# Editing a minibinder against a bacterial nuclease domain

This site poses a mixed chemical problem. Its strands expose leucine, isoleucine, valine and tyrosine, while the neighbouring loops are rich in lysine and arginine. A binder has to cover the greasy patch and also accommodate the flexible, charged groups around it.

The target is a bacterial Phage-Barnase-EndoU-ColicinE5/D-RelE like nuclease 3 domain-containing protein, possibly just one domain of it: MVTDILPENILFEVEDVFGKKVRTTKSYWQKIKTDKHRELKFEFQDVIRTLQNPDEVNLSVRDKYIRLFFKNFERETLIVLVKYLNDHGFVVTVYQTTKAKRKGEKLWPK

The starting design is a 66-residue minibinder with three helices: QTELEEYYENSILYMPVDIAAAKSKKEARGYYNEAKREVKDSPEFLRKAESKFKFMMIRQFGSYDQ

Predicted complex (target, then binder):
């Protein structure tokens, strides 16, 4: 959301493993955290770790500008979905699963 | 976690990714319907799929209904 990228609303902006800036906003992170049908046990710092040190990154089979970052934690895999525009990425959503079947072209590790 | 639960989890895993790529609510609902068919016998996973669908539809299109 364009209105969510004002400086005072940015929660984080970090460089991912591809050298691209990826961001999310405070308001958007709250929406992700307050999804009452999903208990997300991870904090935004876990999202940053996943962007910077993923176990795997795959390309969406439907859109070349969408990448999935996977990181295995003790009990679950965290999946961070990023959409890129002009070498900048935005976190679209974050979710967790006990077993993630990989799909799409593997972009990382190379 | 059972093999069946793992199958259901994986059956709805990519629905948010596909919805993020969708060009319309109709296309996105098609992806949701595919996921629902795979987990139709599990009220739990039908509810999980619906929750993910609603979140993504609001994110992508501002609403999740028709």
């Amino acid at each position: 959301m364009v209105t969510d990228i004002l400086p005072e609303n940015i929660l984080f902006e970090v460089e991912d493993v591809f050298g691209k800036k990826v961001r999310t906003t405070k308001s958007y992170w709250q929406k992700i955290k307050t999804d009452k049908h999903r208990e997300l046990k991870f904090e935004f710092q876990d999202v940053i770790r996943t962007l910077q040190n993923p176990d795997e990154v795959n390309l969406s089979v439907r859109d070349k500008y969408i990448r999935l970052f996977f990181k295995n934690f003790e009990r679950e895999t965290l999946i961070v979905l990023v959409k890129y525009l002009n070498d900048h990425g935005f976190v679209v959503t974050v979710y967790q699963t006990t077993k993630a079947k990989r799909k799409g072209e593997k972009l990382w590790p190379k | 976690q059972t093999e069946l639960e793992e199958y259901y989890e994986n059956s709805i895993l990519y629905m948010p990714v596909d919805i993020a790529a969708a060009k319309s609510k109709k296309e996105a609902r098609g992806y949701y319907n595919e996921a629902k068919r795979e987990v139709k016998d599990s009220p739990e996973f039908l509810r999980k799929a619906e929750s993910k669908f609603k979140f993504m539809m609001i994110r992508q299109f501002g609403s999740y209904d028709q």

Every structure and binding effect described here is a computational prediction, not a measurement. Each mutant is made from, and compared with, the best design so far, called the parent sequence.

Mutant 1. Problem: Asn10, in the binder's first helix, rests against target Lys101 and hydrogen-bonds to its backbone. Is Asn10 to Asp a good idea or a bad idea for binding? Solution: A bad idea, as predicted binding drops, and Asn10 stays. The mutant has no reliable bound structure. Aspartate lacks the amide that lets asparagine donate a hydrogen bond, which may matter more than placing a negative charge near a lysine.

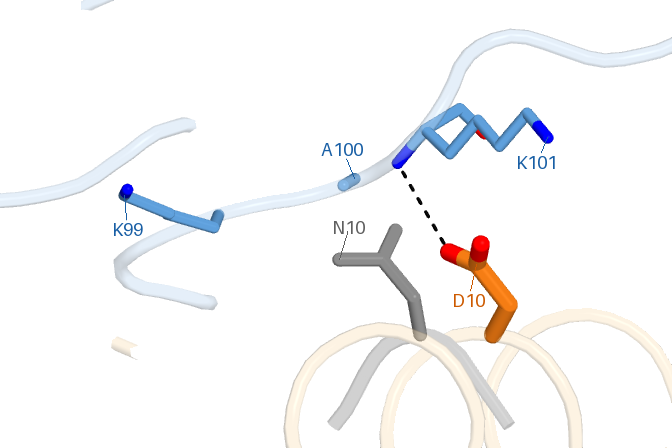
Asn10 to Asp beside target Lys99, Ala100 and Lys101, with the old side chain gray, the new one orange and target residues blue. Here and below, any dashes link polar atoms that lie close in one sampled model; the text counts only contacts that most of the models share.

Mutant 2. Problem: Further along the first helix, Asp18 forms a salt bridge with target Arg62. What does Asp18 to Asn do to complex formation? Solution: Complex formation is predicted to be strongly disfavoured, so the edit is dropped. The new contacts are uncertain, but asparagine is nearly the same size as aspartate, which points to the lost charge as the cause.

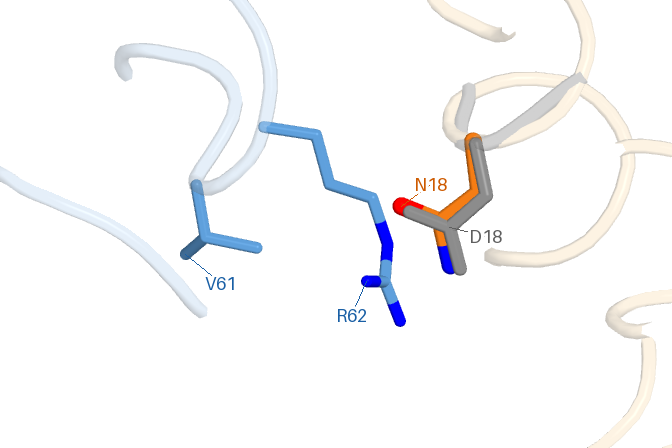
Asp18 to Asn, overlaid on the parent's pose, near target Val61 and Arg62.

Mutant 3. Problem: Lys52, in the binder's third helix, only grazes target Tyr95. Might the Lys52 to Glu mutant be expected to bind more poorly? Solution: No, it is predicted to bind better, and it becomes the parent sequence. Glu52 lies against target His37, hydrogen-bonds to it and forms a salt bridge with target Arg38. A nearly idle positive side chain has become a negative one, which probably suits this basic edge of the site.

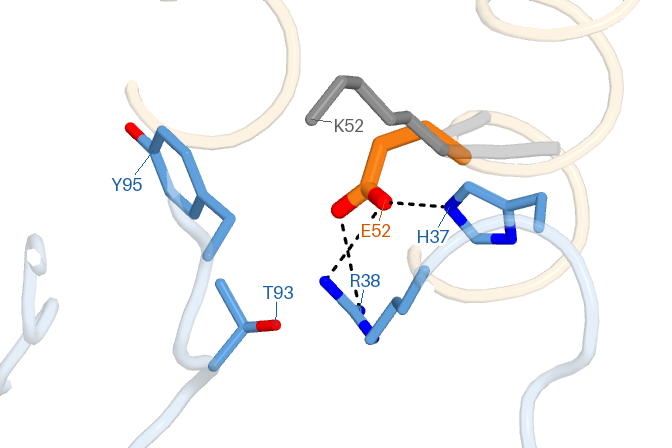
Lys52 to Glu among target His37, Arg38, Thr93 and Tyr95.

Mutant 4. Problem: Glu9, in the first helix, hydrogen-bonds to target Thr97 and Thr98. What is the effect of Glu9 to Asp on affinity? Solution: Computed affinity increases, and Asp9 is carried forward. It fits against target Thr97, keeps that hydrogen bond and adds bonds to target Tyr95, while binder Leu13 gives up its backbone bond to that tyrosine. The charge is unchanged, so the shorter reach seems to suit this strand.

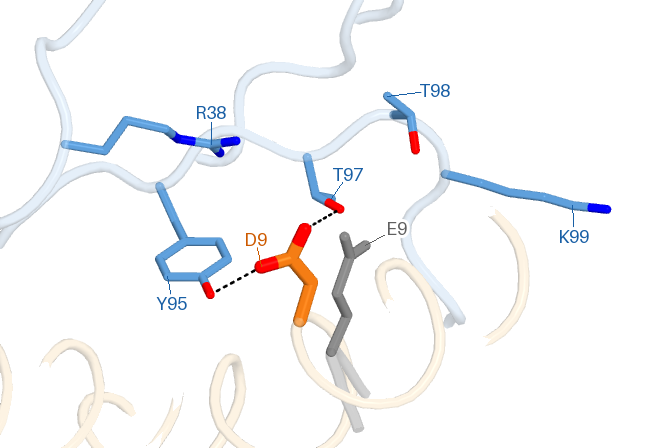
Glu9 to Asp with target Tyr95, Thr97 and Thr98.

Mutant 5. Problem: In the first helix, Tyr14 lies against target Leu68 and Lys103 and hydrogen-bonds to the target backbone at Lys101 and Lys103. The backbone of binder Ala20 bonds to target Lys83. How do Tyr14 to Trp and Ala20 to Asp together change affinity? Solution: They are predicted to lower it sharply, and neither is kept. No dependable pose emerges. Tryptophan is bulkier and lacks the hydroxyl, while aspartate brings charge near hydrophobic strand residues, so either could be responsible.

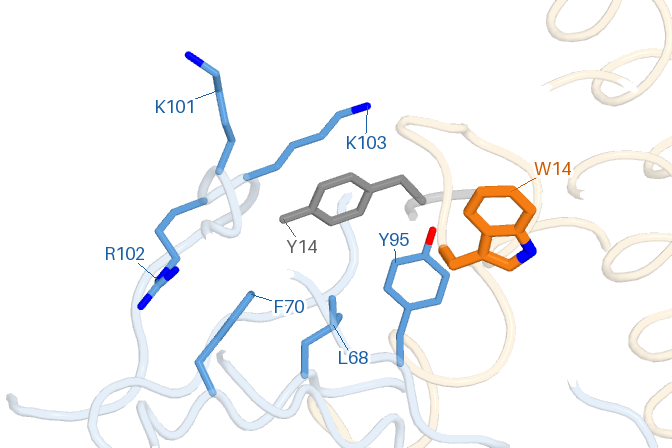
Tyr14 to Trp, overlaid on the parent's pose, near target Leu68, Phe70, Lys101 and Lys103.

Mutant 6. Problem: In the model of the current parent sequence, binder Glu52 makes its salt bridge with target Lys36. Does Glu52 to Asn cost us anything in binding? Solution: Yes, much of the predicted binding is lost, so Glu52 stays. The mutant cannot be placed with confidence. A short, neutral amide presumably gives up the charge pairing without offering enough surface in exchange.

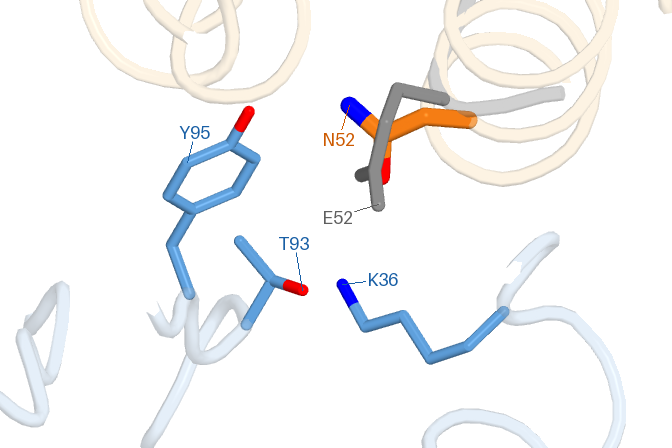
Glu52 to Asn, overlaid on the parent's pose, near target Lys36, Thr93 and Tyr95.

Mutant 7. Problem: Lys48, in the third helix, touches target His37, hydrogen-bonds to target Tyr95 and sits near the like charge of target Arg38. Binder Glu52 still pairs with target Lys36. Is Lys48 to Asn with Glu52 to Phe a good idea or a bad one? Solution: A bad one, with modelled binding falling steeply, and both edits are discarded. There is no trustworthy structure to inspect. The pair removes a salt bridge and a long contacting side chain at once, so the blame cannot be divided.

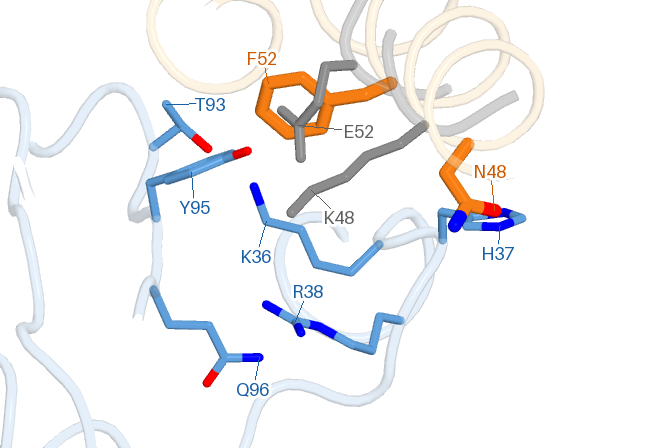
Lys48 to Asn and Glu52 to Phe, overlaid on the parent's pose, near target Lys36, His37, Arg38 and Tyr95.

Mutant 8. Problem: Glu6, early in the first helix, leans on target Lys99, while binder Lys48 contacts target His37 and Tyr95. What do Glu6 to Asp and Lys48 to Arg mean for complex formation? Solution: It is predicted to be much less favourable, and the parent sequence stands. Asp6 hardly reaches target Lys99. Arg48 loses target Tyr95 and remains close to the positive target Arg38. Both edits preserve charge, which suggests that length or shape matters at one or both positions.

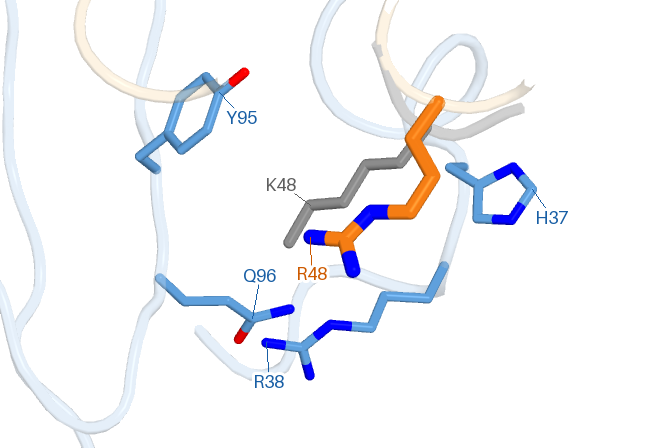
Lys48 to Arg with target His37, Arg38, Tyr95 and Gln96.

Mutant 9. Problem: Phe55, in the third helix, nestles among target Lys31, Ile32, Asp35 and Thr93. Might Phe55 to Asp be expected to weaken binding? Solution: Yes, far poorer binding is expected, and Phe55 is retained. No convincing complex is found. The ring covers nonpolar surface on a target helix, whereas a small carboxylate would probably leave a gap and repel target Asp35.

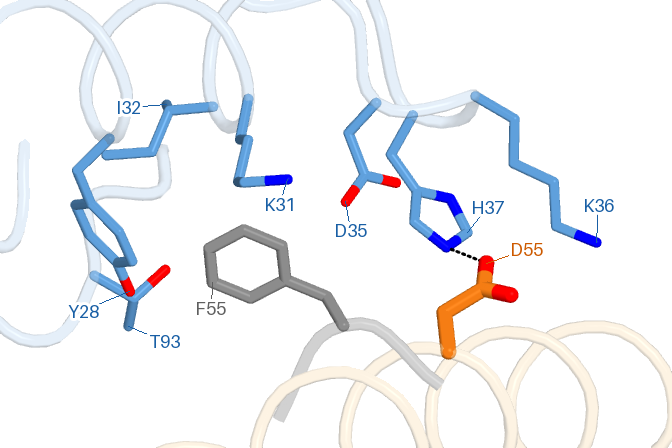
Phe55 to Asp among target Tyr28, Lys31, Ile32, Asp35 and Thr93.

Mutant 10. Problem: Binder Glu6 lies alongside target Lys99. What effect does Glu6 to Lys have on affinity? Solution: Predicted affinity decreases greatly, so Glu6 remains. Lys6 loses that contact and only brushes target Thr98. The charge reversal likely turns attraction to this lysine-rich loop into repulsion, even though the glutamate shows no salt bridge.

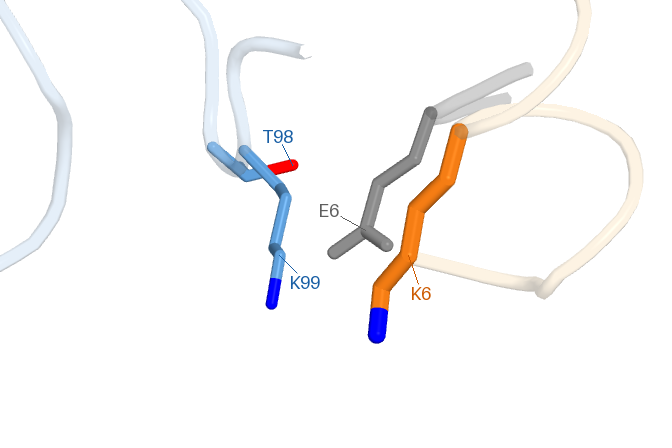
Glu6 to Lys beside target Thr98 and Lys99.

Mutant 11. Problem: Binder Tyr14 spans target Leu68 and the loop backbone at target Lys101 and Lys103. How does Tyr14 to Arg change affinity? Solution: The prediction is a large drop, and the edit is set aside. The bound arrangement is unresolved. Arginine can donate hydrogen bonds, but it probably cannot replace the ring's packing, and it adds positive charge beside a basic loop.

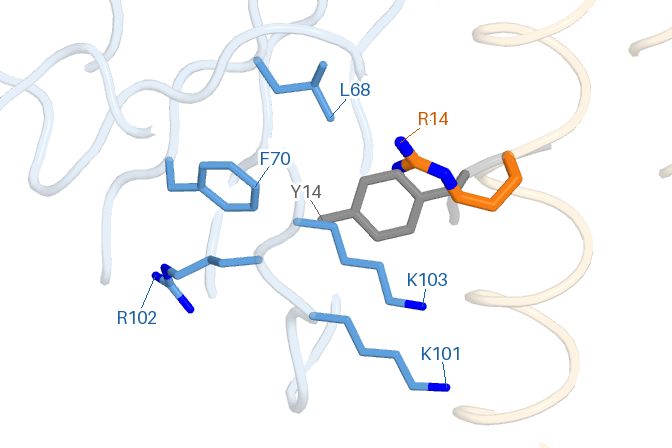
Tyr14 to Arg near target Leu68, Lys101, Arg102 and Lys103.

Mutant 12. Problem: Pro16 sits within the first helix, making only glancing contact with target Leu81 and Thr93. Does Pro16 to Ala cost us any binding? Solution: No, it gains predicted binding, and Ala16 joins the parent sequence. Alanine just skims target Leu81, so the contacts do not explain the gain. One possibility is a steadier helix, since alanine has the backbone hydrogen-bond donor that proline lacks.

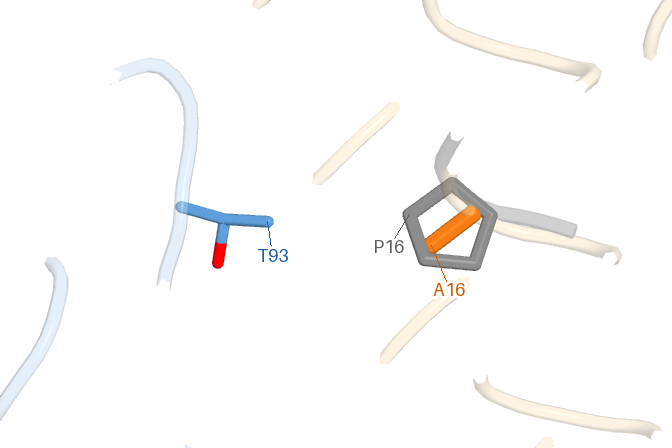
Pro16 to Ala near target Thr93.

Mutant 13. Problem: Leu13, in the first helix, presses against target Ile79 and Tyr95. Leu13 to Tyr: good idea or bad idea? Solution: Bad idea, since computed binding drops a long way, and Leu13 stays. Tyr13 keeps both contacts and adds a hydrogen bond to the backbone of target Lys101, but binder Asp9 loses its bond to target Thr97. The larger ring may disturb the neighbouring fit by more than its new bond repays.

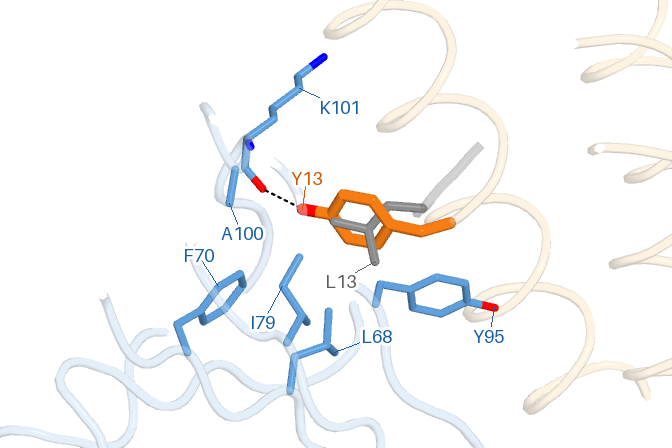
Leu13 to Tyr among target Ile79, Tyr95, Ala100 and Lys101.

Mutant 14. Problem: Met56, in the third helix, covers target Val92 and Thr93. What is the outcome of Met56 to Tyr for complex formation? Solution: It is predicted to be heavily disfavoured, and Met56 is kept. Tyr56 holds both contacts and hydrogen-bonds to target Thr93, while binder Glu52 switches from target Lys36 to Arg38. These contacts do not account for the loss, though a rigid ring may fit less comfortably than flexible methionine.

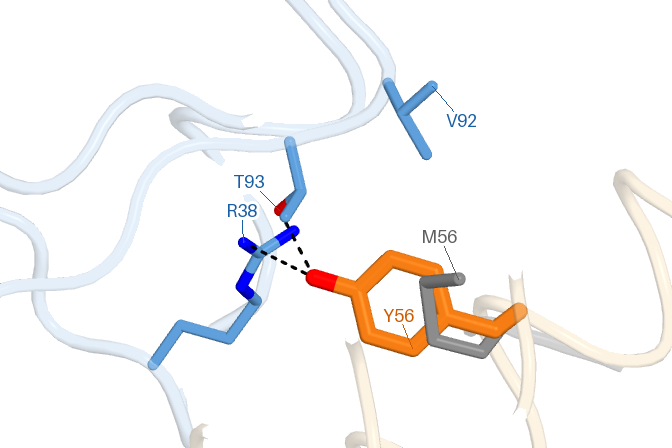
Met56 to Tyr with target Arg38, Val92 and Thr93.

Mutant 15. Problem: Tyr31, in the binder's second helix, rests on target Arg62. Might the Tyr31 to Ser mutant bind more poorly? Solution: Yes, poorer binding is expected, and the parent sequence is unchanged. Ser31 scarcely reaches the arginine. The broad aromatic ring probably helps to hold that side chain where binder Asp18 can pair with it.

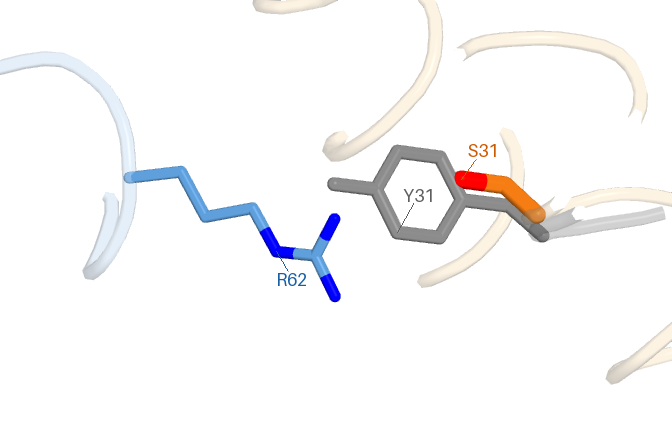
Tyr31 to Ser beside target Arg62.

Mutant 16. Problem: In the third helix, Glu52 pairs with target Lys36 and touches target Tyr95. Binder Arg59 hydrogen-bonds to target Tyr28 and lies against it and target Val92. What is the effect of Glu52 to Tyr with Arg59 to Asn on affinity? Solution: Modelled affinity increases, and both edits are carried forward. Tyr52 settles against target Arg38, Thr93 and Tyr95 and hydrogen-bonds to the backbone of target Val94. Asn59 keeps only the packing against target Tyr28. The ring's new contacts plausibly outweigh the lost salt bridge, and its hydroxyl could distinguish it from the earlier phenylalanine, but neither edit is tested alone.

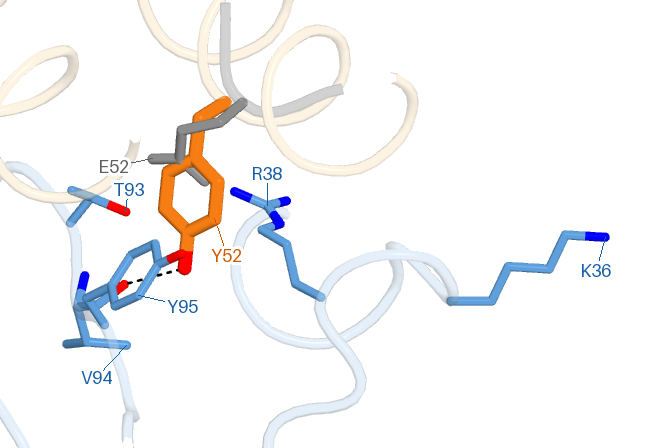
Glu52 to Tyr among target Lys36, Arg38, Thr93, Val94 and Tyr95.

Mutant 17. Problem: In the first helix, Glu6 contacts target Lys99, and binder Leu13 contacts target Ile79 and Tyr95. How do Glu6 to Tyr and Leu13 to Val change affinity? Solution: They are expected to lower it substantially, and neither is adopted. Both new residues keep the old partners, so the direct contacts explain little. Losing the negative charge could hurt, as could valine's shorter reach and weaker preference for helices.

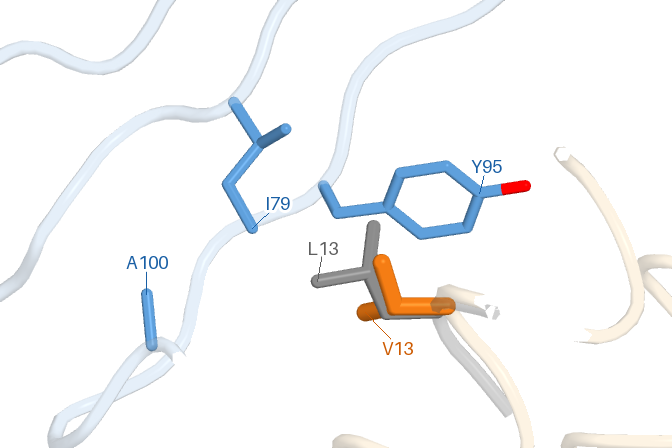
Leu13 to Val with target Ile79, Tyr95 and Ala100.

Mutant 18. Problem: Ala20, in the first helix, sits lightly by target Ile66, Leu81, Lys83 and Val92. Binder Tyr31 now hydrogen-bonds to target Arg62 as well as resting on it. Do Ala20 to Val and Tyr31 to Gly cost us anything? Solution: Yes, a great deal of predicted binding is lost, and both are dropped. Val20 gains packing against target Ile66 and Val92, but Gly31 makes no lasting contact and may loosen the second helix. That reading fits the serine result, although valine's own effect remains unknown.

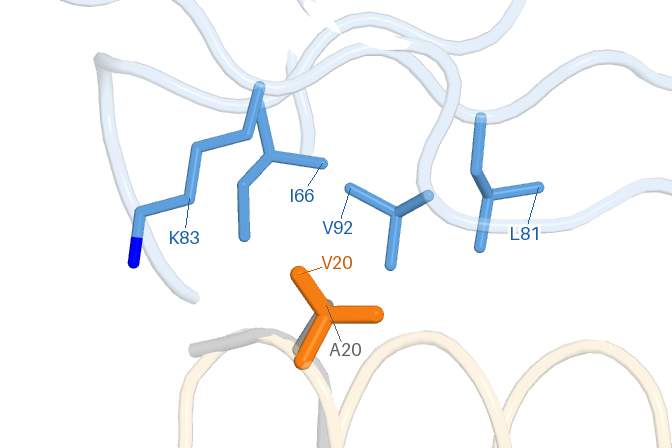
Ala20 to Val among target Ile66, Leu81, Lys83 and Val92.

The best design overall is mutant 16, which has a confidently modelled interface and is predicted to bind far better than the start. It carries Glu9 to Asp, Pro16 to Ala, Lys52 to Tyr (by way of Glu) and Arg59 to Asn.

Its sequence is: QTELEEYYDNSILYMAVDIAAAKSKKEARGYYNEAKREVKDSPEFLRKAESYFKFMMINQFGSYDQ

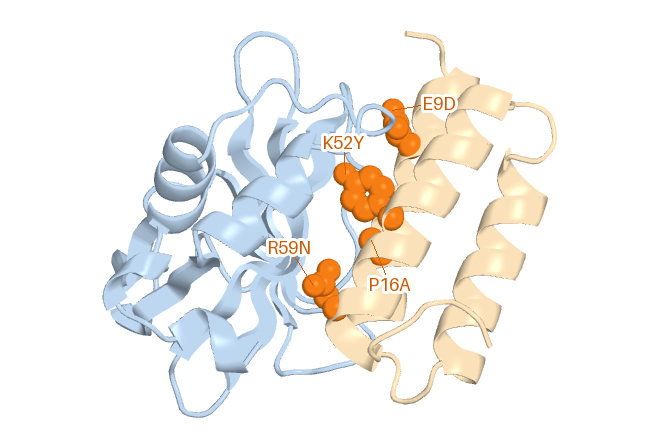
The final complex, with the target pale blue, the binder pale orange and side chains that differ from the start as orange spheres.

So what does this target want? Along the binder's first helix, the predictions favour Glu6 beside target Lys99, a short Asp9 bonding to target Tyr95 and Thr97, and the hydrogen-bond donors Asn10 and Tyr14 facing the loop backbone around target Lys101. Binder Leu13 and the unedited Val17 cover the hydrophobic strands, and alanine is preferred to proline at position 16. Target Arg62 is best served by both a negative charge and a ring, from binder Asp18 and Tyr31.

On the third helix, the predictions favour aromatic Phe55 against the target helix, and methionine over tyrosine at position 56. Binder position 52 does well with a salt-bridging glutamate and, in company with Asn59, better with a tyrosine that both packs and bonds to the target backbone.

The models argue against adding positive charge beside the lysine-rich loop, trading contacting rings for small residues, and enlarging binder Leu13 or Met56 to tyrosine, where an extra hydrogen bond still comes with much weaker predicted binding.